The binder covers a patch of helices and loops on a putative bacterial tRNA (cytidine(34)-2'-O)-methyltransferase. This surface includes a loop bearing two neighboring phenylalanines, a helical stretch with a methionine among arginines, and another helix with several small residues. The binder is a 79-residue minibinder. All structures and binding outcomes here are computed predictions, not measurements.

Target sequence: MEVVLFEPEIPANAGNVARTCVATGSKLTLIEPLGFFLSNRMLKRSGLDYWDKLDYQTKPDLESYLTAQKRPVYFFSSKATKSYTEIPFSDDDIYVFGSETKGLPPYLFDNYSERFYTLFQKKAVRCLNLSNTVAIVLYESWKHRDFC

Starting binder: GNRDYYRELVRFLRRALRRTRSRRRQRRLRALIREIRRILRHQPHVSDDEVFKMDLAVSGVLVGDPVLEQSFLDFLDAN

This is the structural model for those sequences.
Amino acid sequence: MEVVLFEPEIPANAGNVARTCVATGSKLTLIEPLGFFLSNRMLKRSGLDYWDKLDYQTKPDLESYLTAQKRPVYFFSSKATKSYTEIPFSDDDIYVFGSETKGLPPYLFDNYSERFYTLFQKKAVRCLNLSNTVAIVLYESWKHRDFC
Amino acid sequence: GNRDYYRELVRFLRRALRRTRSRRRQRRLRALIREIRRILRHQPHVSDDEVFKMDLAVSGVLVGDPVLEQSFLDFLDAN
């Protein structure tokens, strides 16, 4: 599994997503620009054993990265009408999440609407935090493989 | 230990505060300094996870200024 965060803005969200990626054995890709920076110096300084297990990278452009991939790609947006539970989950999937304030570029929905999914929420509730959304998707995907 | 690291981090943040003309960054740096000082007054221990989260928060304040970014990376190498 791979998580792609498009232009993530909030340091705490990225930290929580990274922790979940380690816990689930998922790769993390961060699409620039970021609202923070993350370096091997910061990871080594922390002394946290699980950060050595994080497979992460940064890329300058979302579309260039995704077009180089031959794996299934699924996008998450409140504009979508299909539940994330309808995804035909596989172990090589790429899950793409938008920035906290801007979401994903509008052209993606216009061009690839059939690959867009959402997490349903009751009305009059604030949108779920990015890190919670990622965790729900990763654990649902991992469950489809019996957590193996 | 991690409490000594936080003392060094406050010194670094005060230097960064003097080196930026951005009022938004100045407010955010002051807020981080206050939070670290509160932690040092009230917590006998600071976990490695807390240090990482603080380092990431510092990076969020400095991002967009290459000189300040590099100065933080140099600070991390020294501490």
């Amino acid at each position: 599994m791979e998580v792609v965060l498009f232009e993530p803005e909030i340091p705490a969200n990225a930290g929580n997503v990274a922790r979940t990626c380690v816990a689930t054995g998922s790769k993390l890709t961060l699409i620039e620009p970021l609202g923070f920076f993350l370096s091997n110096r910061m990871l080594k300084r922390s002394g946290l054993d699980y950060w050595d297990k994080l497979d992460y990278q940064t890329k300058p452009d979302l579309e260039s990265y995704l077009t180089a991939q031959k794996r299934p790609v699924y996008f998450f947006s409140s504009k979508a009408t299909k539940s994330y539970t309808e995804i035909p989950f596989s172990d090589d999937d790429i899950y793409v999440f938008g920035s906290e304030t801007k979401g994903l570029p509008p052209y993606l929905f216009d061009n690839y609407s059939e690959r867009f999914y959402t997490l349903f929420q009751k009305k009059a509730v604030r949108c779920l935090n990015l890190s919670n959304t990622v965790a729900i998707v990763l654990y649902e995907s991992w469950k489809h493989r019996d957590f193996c | 230990g991690n409490r000594d690291y936080y003392r060094e981090l406050v010194r670094f943040l005060r230097r960064a505060l003097r080196r930026t003309r951005s009022r938004r960054r100045q407010r955010r740096l002051r807020a981080l300094i206050r939070e670290i000082r509160r932690i040092l007054r009230h917590q006998p221990h600071v976990s490695d996870d807390e240090v990482f989260k603080m380092d990431l928060a510092v990076s969020g304040v400095l991002v967009g200024d290459p000189v300040l970014e590099q100065s933080f990376l140099d600070f991390l190498d020294a501490n």

The starting binder meets the target mainly through helices 3 and 4. Each step makes replacements in the best design so far and is compared with it. Residues belong to the binder unless marked as the target's.

## Step 1

Q: Is there any binding penalty from phenylalanine in place of Tyr5 and methionine in place of Asp55?

A: None; the prediction is a gain, and both are kept. On helix 1, Phe5 lies against target Arg45, as tyrosine does. On helix 3, Met55 retains aspartate's contact with target Met42 and also reaches target Arg45 and Ser46. A longer, uncharged side chain plausibly suits the nonpolar neighbor, though either replacement could be responsible.

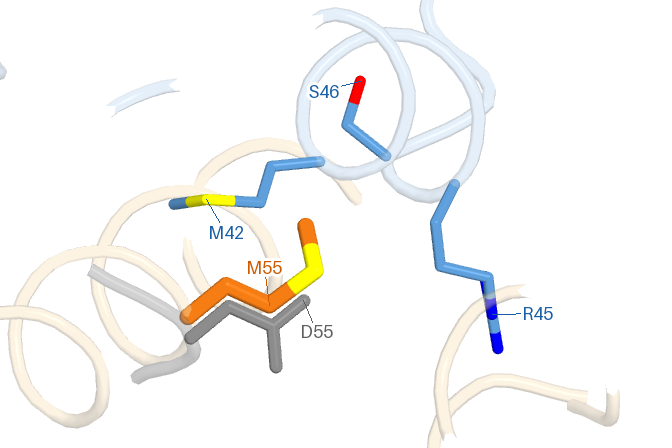
Methionine (orange) in place of Asp55 (gray), with target Met42, Arg45 and Ser46 in blue. Only one of the repeated predictions is pictured each time, with dashes for its possible hydrogen bonds; the discussion ignores those that don't recur across predictions.

## Step 2

Q: Would glutamate in place of Asp48 and arginine in place of Asn79 be worth keeping?

A: Yes, predicted binding improves, so both carry forward. On helix 3, Asp48 touches target Ser46, Gly47 and Leu48, while Glu48 touches only the serine. Terminal Arg79 gives up asparagine's backbone hydrogen bond to target Arg45. Lys53 gains a hydrogen bond to target Asn16, but the contacts do not clearly explain the improvement.

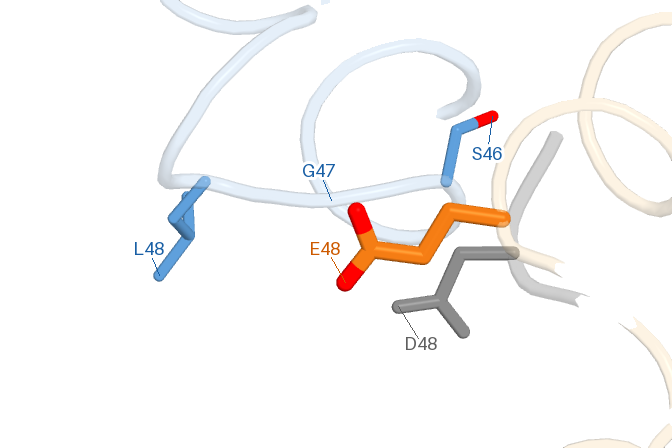
Glutamate in place of Asp48, beside target Ser46, Gly47 and Leu48.

## Step 3

Q: Would tryptophan in place of Asp74 and tyrosine in place of Leu76 make binding worse or better?

A: Far worse, as modelled. On helix 4, Asp74 grazes target Arg41, whereas Trp74 finds no steady partner. Leu76 rests on target Arg41 and Met42; Tyr76 hydrogen-bonds to the target backbone at Met42, Arg45 and Ser46. Asn2 and Phe5 both lose target Arg45, suggesting that the new bonds come at helix 1's expense.

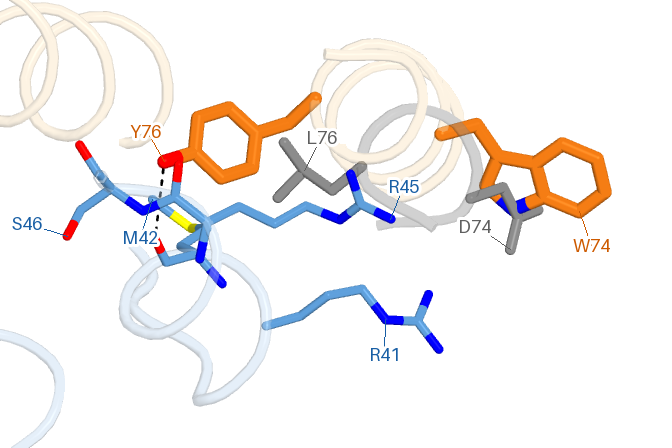
Tyrosine in place of Leu76 and tryptophan in place of Asp74, with target Arg41, Met42, Arg45 and Ser46.

## Step 4

Q: With methionine in place of Phe52 and phenylalanine in place of Glu69, does binding go down?

A: Yes, predicted binding drops sharply. Met52, on helix 3, keeps target Leu43 and Ser46 and adds target Met42, but loses target Leu38 and Trp51. A flexible chain may fill this hydrophobic space less well than a ring. On helix 4, Phe69 touches target Phe37 as glutamate does, while Phe72 loses that contact.

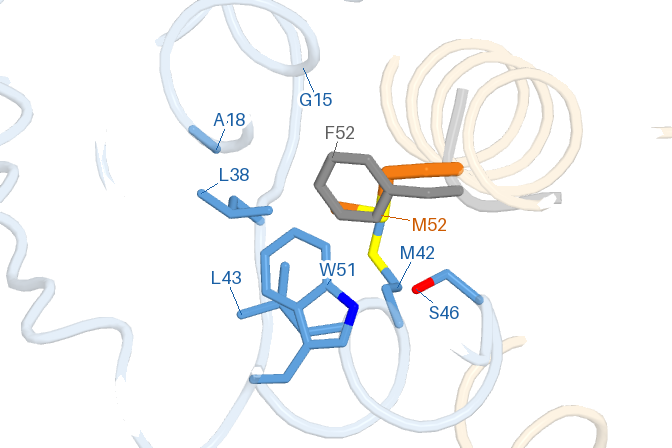
Methionine in place of Phe52, among target Leu38, Met42, Leu43, Ser46 and Trp51.

## Step 5

Q: Are tryptophan in place of Phe5 and glutamate in place of Val51 expected to enhance or reduce affinity?

A: They are expected to reduce it greatly. Trp5 still meets target Arg45, but Asn2 loses its hydrogen bond there, perhaps displaced by the larger ring. Position 51, on helix 3, only brushes the target with either side chain, and its new charge forms no salt bridge with the target.

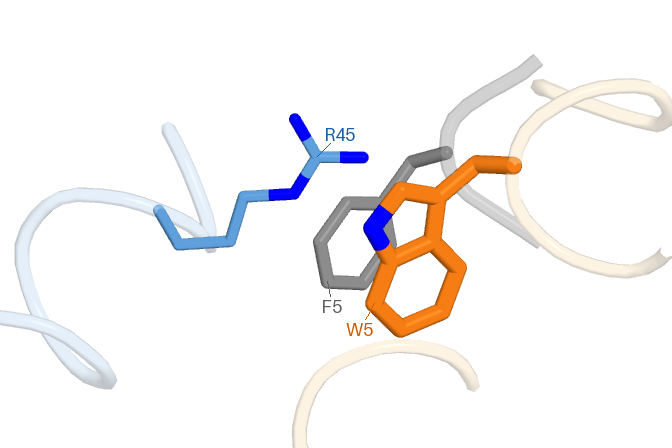
Tryptophan in place of Phe5, beside target Arg45.

## Step 6

Q: Can a variant with tyrosine in place of Phe5 and valine in place of Glu48 out-bind the best design so far?

A: No, it is predicted to fall far short. Tyr5 stays on target Arg45, though Asn2 again loses its bond. Val48 keeps target Ser46 and adds target Gly47. Removing the negative charge may matter, but the mix of gained and lost contacts offers no clear explanation.

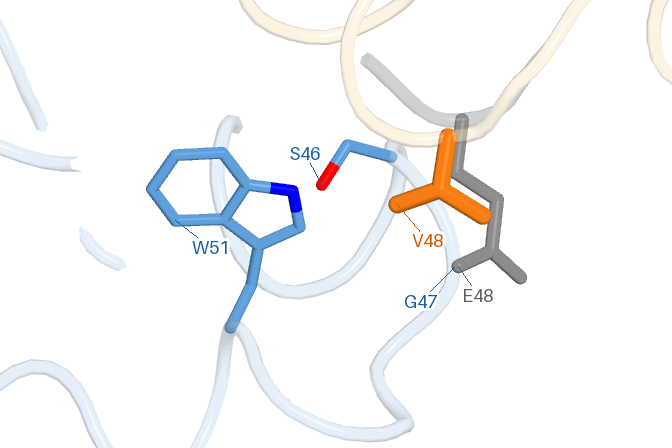
Valine in place of Glu48, near target Ser46, Gly47 and Trp51.

## Step 7

Q: Is there any binding penalty from asparagine in place of Glu48 and arginine in place of Glu69?

A: Yes, a penalty is predicted. Asn48 extends beyond target Ser46 to target Gly47 and Leu48, hydrogen-bonding to the glycine backbone. Arg69 retains glutamate's contact with target Phe37. These contacts do not account for the decline.

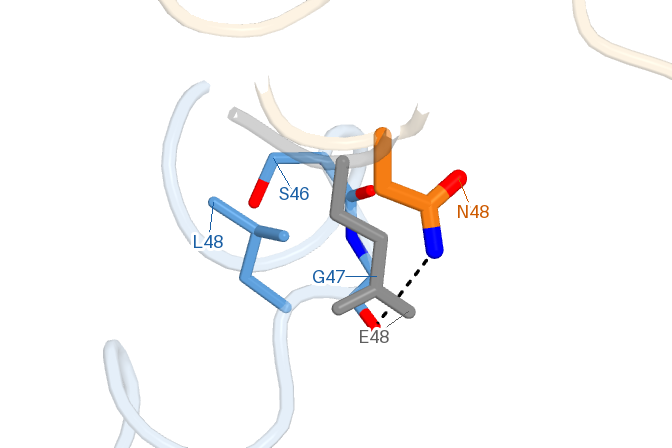
Asparagine in place of Glu48, beside target Ser46, Gly47 and Leu48.

## Step 8

Q: Would aspartate in place of Leu56 and phenylalanine in place of Leu76 be worth keeping?

A: No, computed binding declines steeply. Leu56, on helix 3, sits against target Phe36 and Met42, and Leu76 against target Arg41 and Met42. The variant cannot be placed reliably on the target, so its contacts are unknown. Burying a charge among nonpolar side chains is a likely cost.

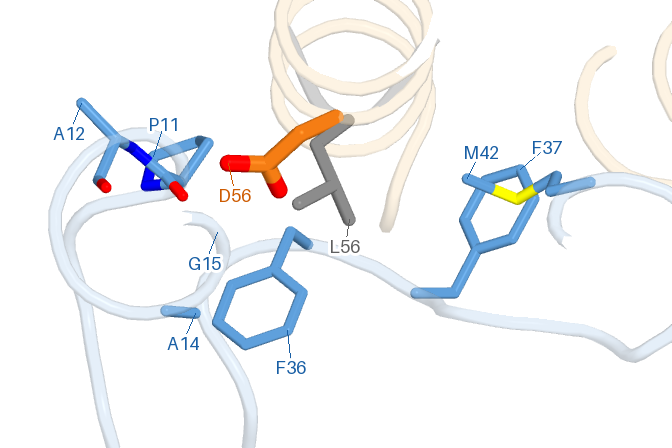
Aspartate in place of Leu56, overlaid on the earlier design's pose near target Pro11, Phe36 and Met42.

## Step 9

Q: Would methionine in place of Phe5, valine in place of Ser59 and leucine in place of Glu69 make binding worse or better?

A: Much worse, the prediction says, and where the variant sits is uncertain. Beforehand, Phe5 touches target Arg45, Glu69 touches target Phe37, and Ser59 on helix 3 hydrogen-bonds to that phenylalanine's backbone. Valine lacks the hydroxyl for this bond, which may contribute.

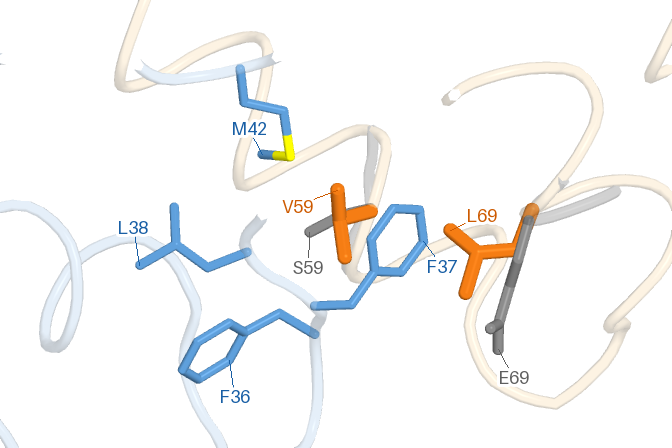
Valine in place of Ser59 and leucine in place of Glu69, overlaid on the earlier design's pose near target Phe36, Phe37 and Leu38.

## Step 10

Q: With phenylalanine in place of Lys53, arginine in place of Glu69 and glutamate in place of Asp77, does binding go down?

A: No, predicted binding goes up, and all three are kept. On helix 3, Phe53 trades lysine's hydrogen bond to target Asn16 for packing against target Ala12, Gly15, Asn16 and Trp51. The small residues plausibly leave room for a flat ring. Arg69 stays on target Phe37, and Glu77 on helix 4 preserves the salt bridge to target Arg41. Phe53 changes the contacts most, but its effect is not isolated.

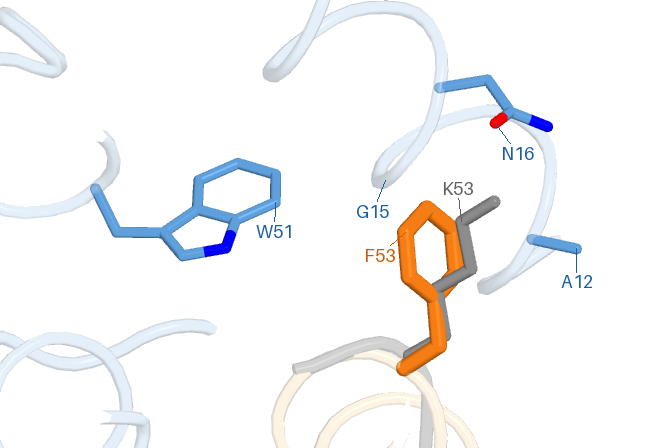
Phenylalanine in place of Lys53, with target Ala12, Gly15, Asn16 and Trp51.

## Step 11

Q: Are arginine in place of Glu48, methionine in place of Leu56 and aspartate in place of Glu77 expected to enhance or reduce affinity?

A: They are expected to reduce it. Arg48 leaves target Ser46 and hydrogen-bonds to the backbone of target Gly47. Met56 keeps target Pro11 and Phe36 and adds target Met42, while Asp77 maintains the salt bridge. Little contact is lost; the charge reversal at position 48 is one possible cause.

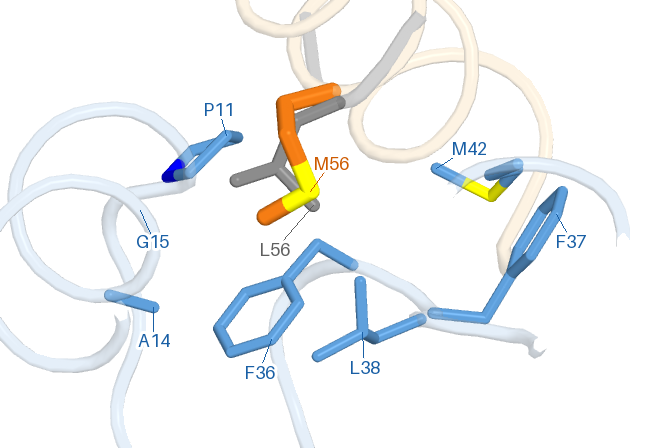
Methionine in place of Leu56, near target Pro11, Phe36 and Met42.

## Step 12

Q: Can a variant with glutamine in place of Leu62 and phenylalanine in place of Leu76 out-bind the best design so far?

A: No, its modelled binding is far weaker. Gln62, on helix 3, still touches target Phe37, and Phe76 shifts from target Arg41 to that same ring. Val63 loses target Phe36 and Phe37, and Arg69 also loses the latter. A polar amide may unsettle this hydrophobic cluster.

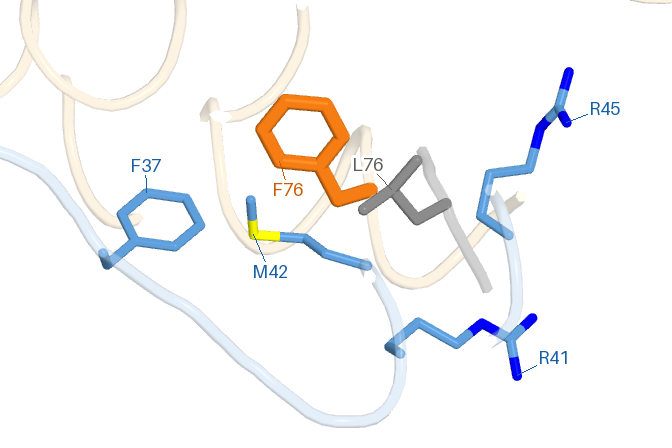
Phenylalanine in place of Leu76, with target Phe37, Arg41, Met42 and Arg45.

## Step 13

Q: Is there any binding penalty from aspartate in place of Glu48 and phenylalanine in place of Leu76?

A: Essentially none is predicted, and no bonus either, so neither is adopted. Asp48 stays acidic but loses target Leu48 and lies near the like charge of target Asp49. Phe76 keeps leucine's partners and adds target Arg45. This tolerance suggests that the accompanying replacements drive the losses in steps 8 and 12.

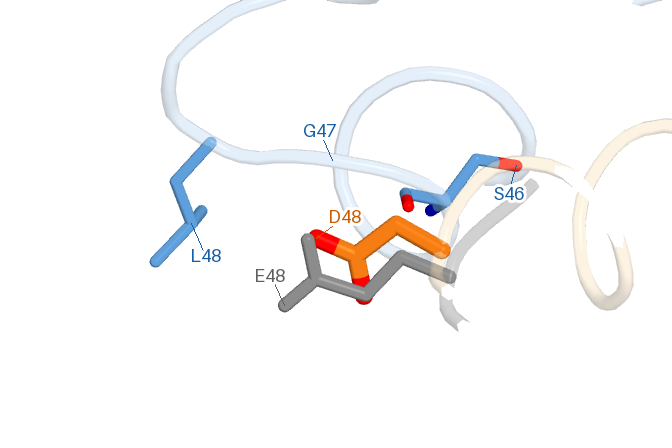
Aspartate in place of Glu48, beside target Ser46, Gly47 and Leu48.

## Step 14

Q: Would leucine in place of Phe53, tyrosine in place of Leu56 and lysine in place of Arg69 be worth keeping?

A: No, predicted binding declines heavily. Leu53 only skims target Ala12, abandoning the ring's other partners. Tyr56 additionally reaches target Gly15 and Leu38 while Phe52 loses that leucine, which suggests crowding. Lys69 remains on target Phe37, but Leu73 leaves it.

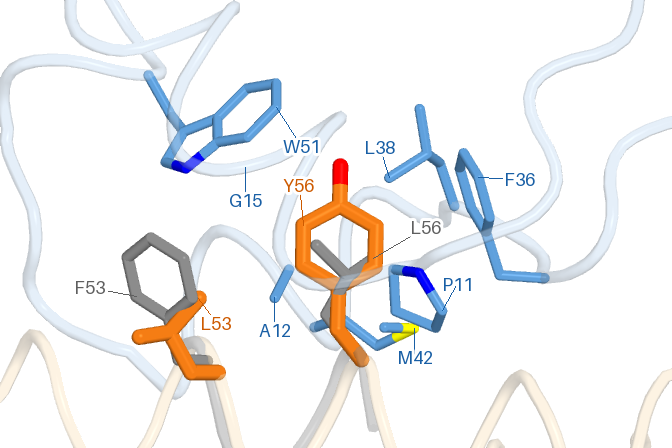
Tyrosine in place of Leu56 and leucine in place of Phe53, among target Pro11, Ala12, Gly15, Phe36, Leu38 and Trp51.

## Step 15

Q: Would valine in place of Phe53 and serine in place of Glu77 make binding worse or better?

A: Far worse, as computed. Val53 retains only target Ala12, apparently too short to span the site. Ser77 exchanges the salt bridge to target Arg41 for a hydrogen bond. Asp74 takes over that bridge, so the missing ring seems the likelier cost.

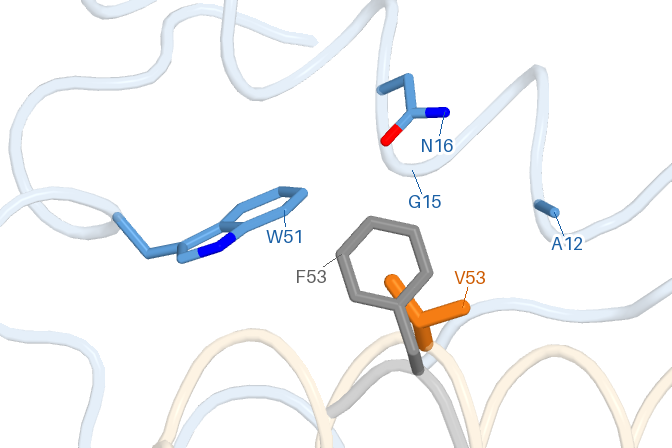
Valine in place of Phe53, with target Ala12, Gly15, Asn16 and Trp51.

## Step 16

Q: With asparagine in place of Phe5 and lysine in place of Glu48, does binding go down?

A: Yes, it is predicted to go down. Asn5 swaps ring packing for hydrogen bonds to target Arg45, where Glu8 gains a salt bridge and Asn2 loses its bond. Lys48 hydrogen-bonds to the backbone of target Gly47 but loses target Ser46, as do Phe52 and Met55. The new polar contacts seemingly fail to compensate.

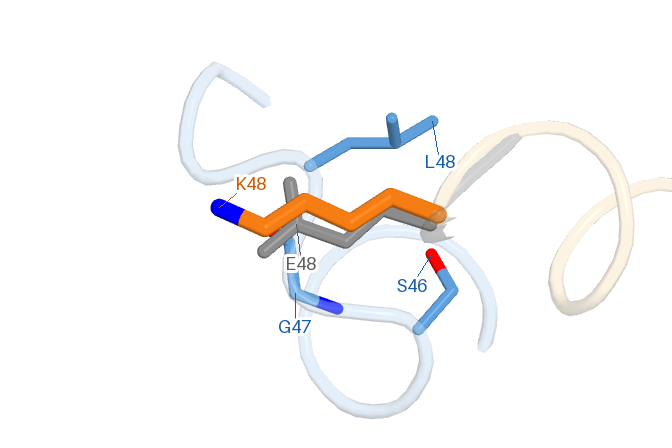
Lysine in place of Glu48, beside target Ser46, Gly47 and Leu48.

## Step 17

Q: Are tyrosine in place of Phe53, alanine in place of Leu56 and aspartate in place of Glu77 expected to enhance or reduce affinity?

A: A large reduction is expected. Tyr53 hydrogen-bonds to target Asn16 but loses target Trp51. Ala56 keeps target Pro11 without reaching target Phe36. Since Asp77 holds the salt bridge, thinner hydrophobic packing is a reasonable explanation.

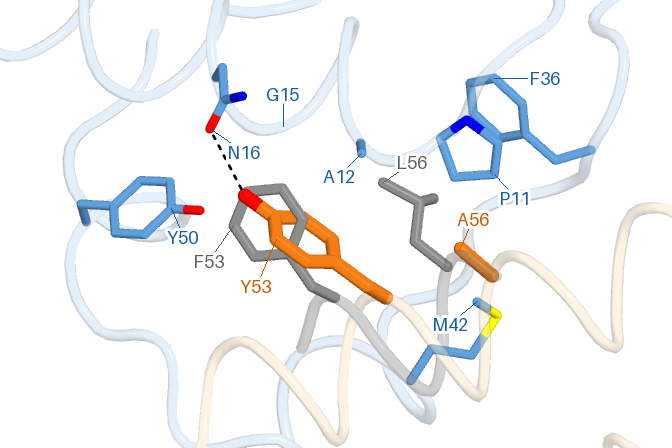
Tyrosine in place of Phe53 and alanine in place of Leu56, near target Pro11, Ala12, Gly15, Asn16 and Phe36.

## What the predictions favor

The best design overall comes from step 10 and includes the replacements from steps 1 and 2. Its predicted binding is far better than the starting binder's, and its interface is modelled with confidence.

Final binder: GNRDFYRELVRFLRRALRRTRSRRRQRRLRALIREIRRILRHQPHVSEDEVFFMMLAVSGVLVGDPVLRQSFLDFLEAR

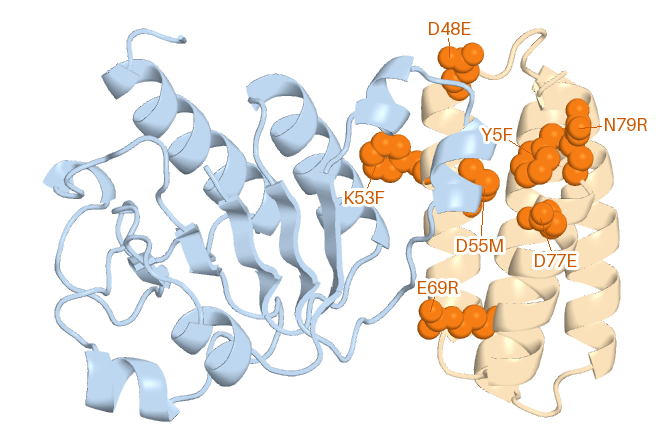
The final complex, with the target pale blue, the binder pale orange and side chains that differ from the start as orange spheres.

Because every step combines replacements, preferences at single positions are inferences. The predictions favor a hydrophobic face on helix 3: Phe52 against target Leu38, Leu43 and Trp51; Phe53 across target Ala12, Gly15, Asn16 and Trp51; Met55 beside target Met42; and Leu56 on target Pro11 and Phe36. Around target Phe37, they favor Ser59 for its hydrogen bond to the backbone, with nonpolar Leu62, Val63, Phe72 and Leu73 alongside.

Toward the edges, they favor phenylalanine at position 5 against target Arg45, an acidic residue at 48, leucine or phenylalanine at 76, and an acidic residue at 77 paired with target Arg41. They disfavor losing the rings at 52 and 53, putting a charged, tiny or bulky side chain at 56, making 62 polar, and giving up established nonpolar packing for extra hydrogen bonds.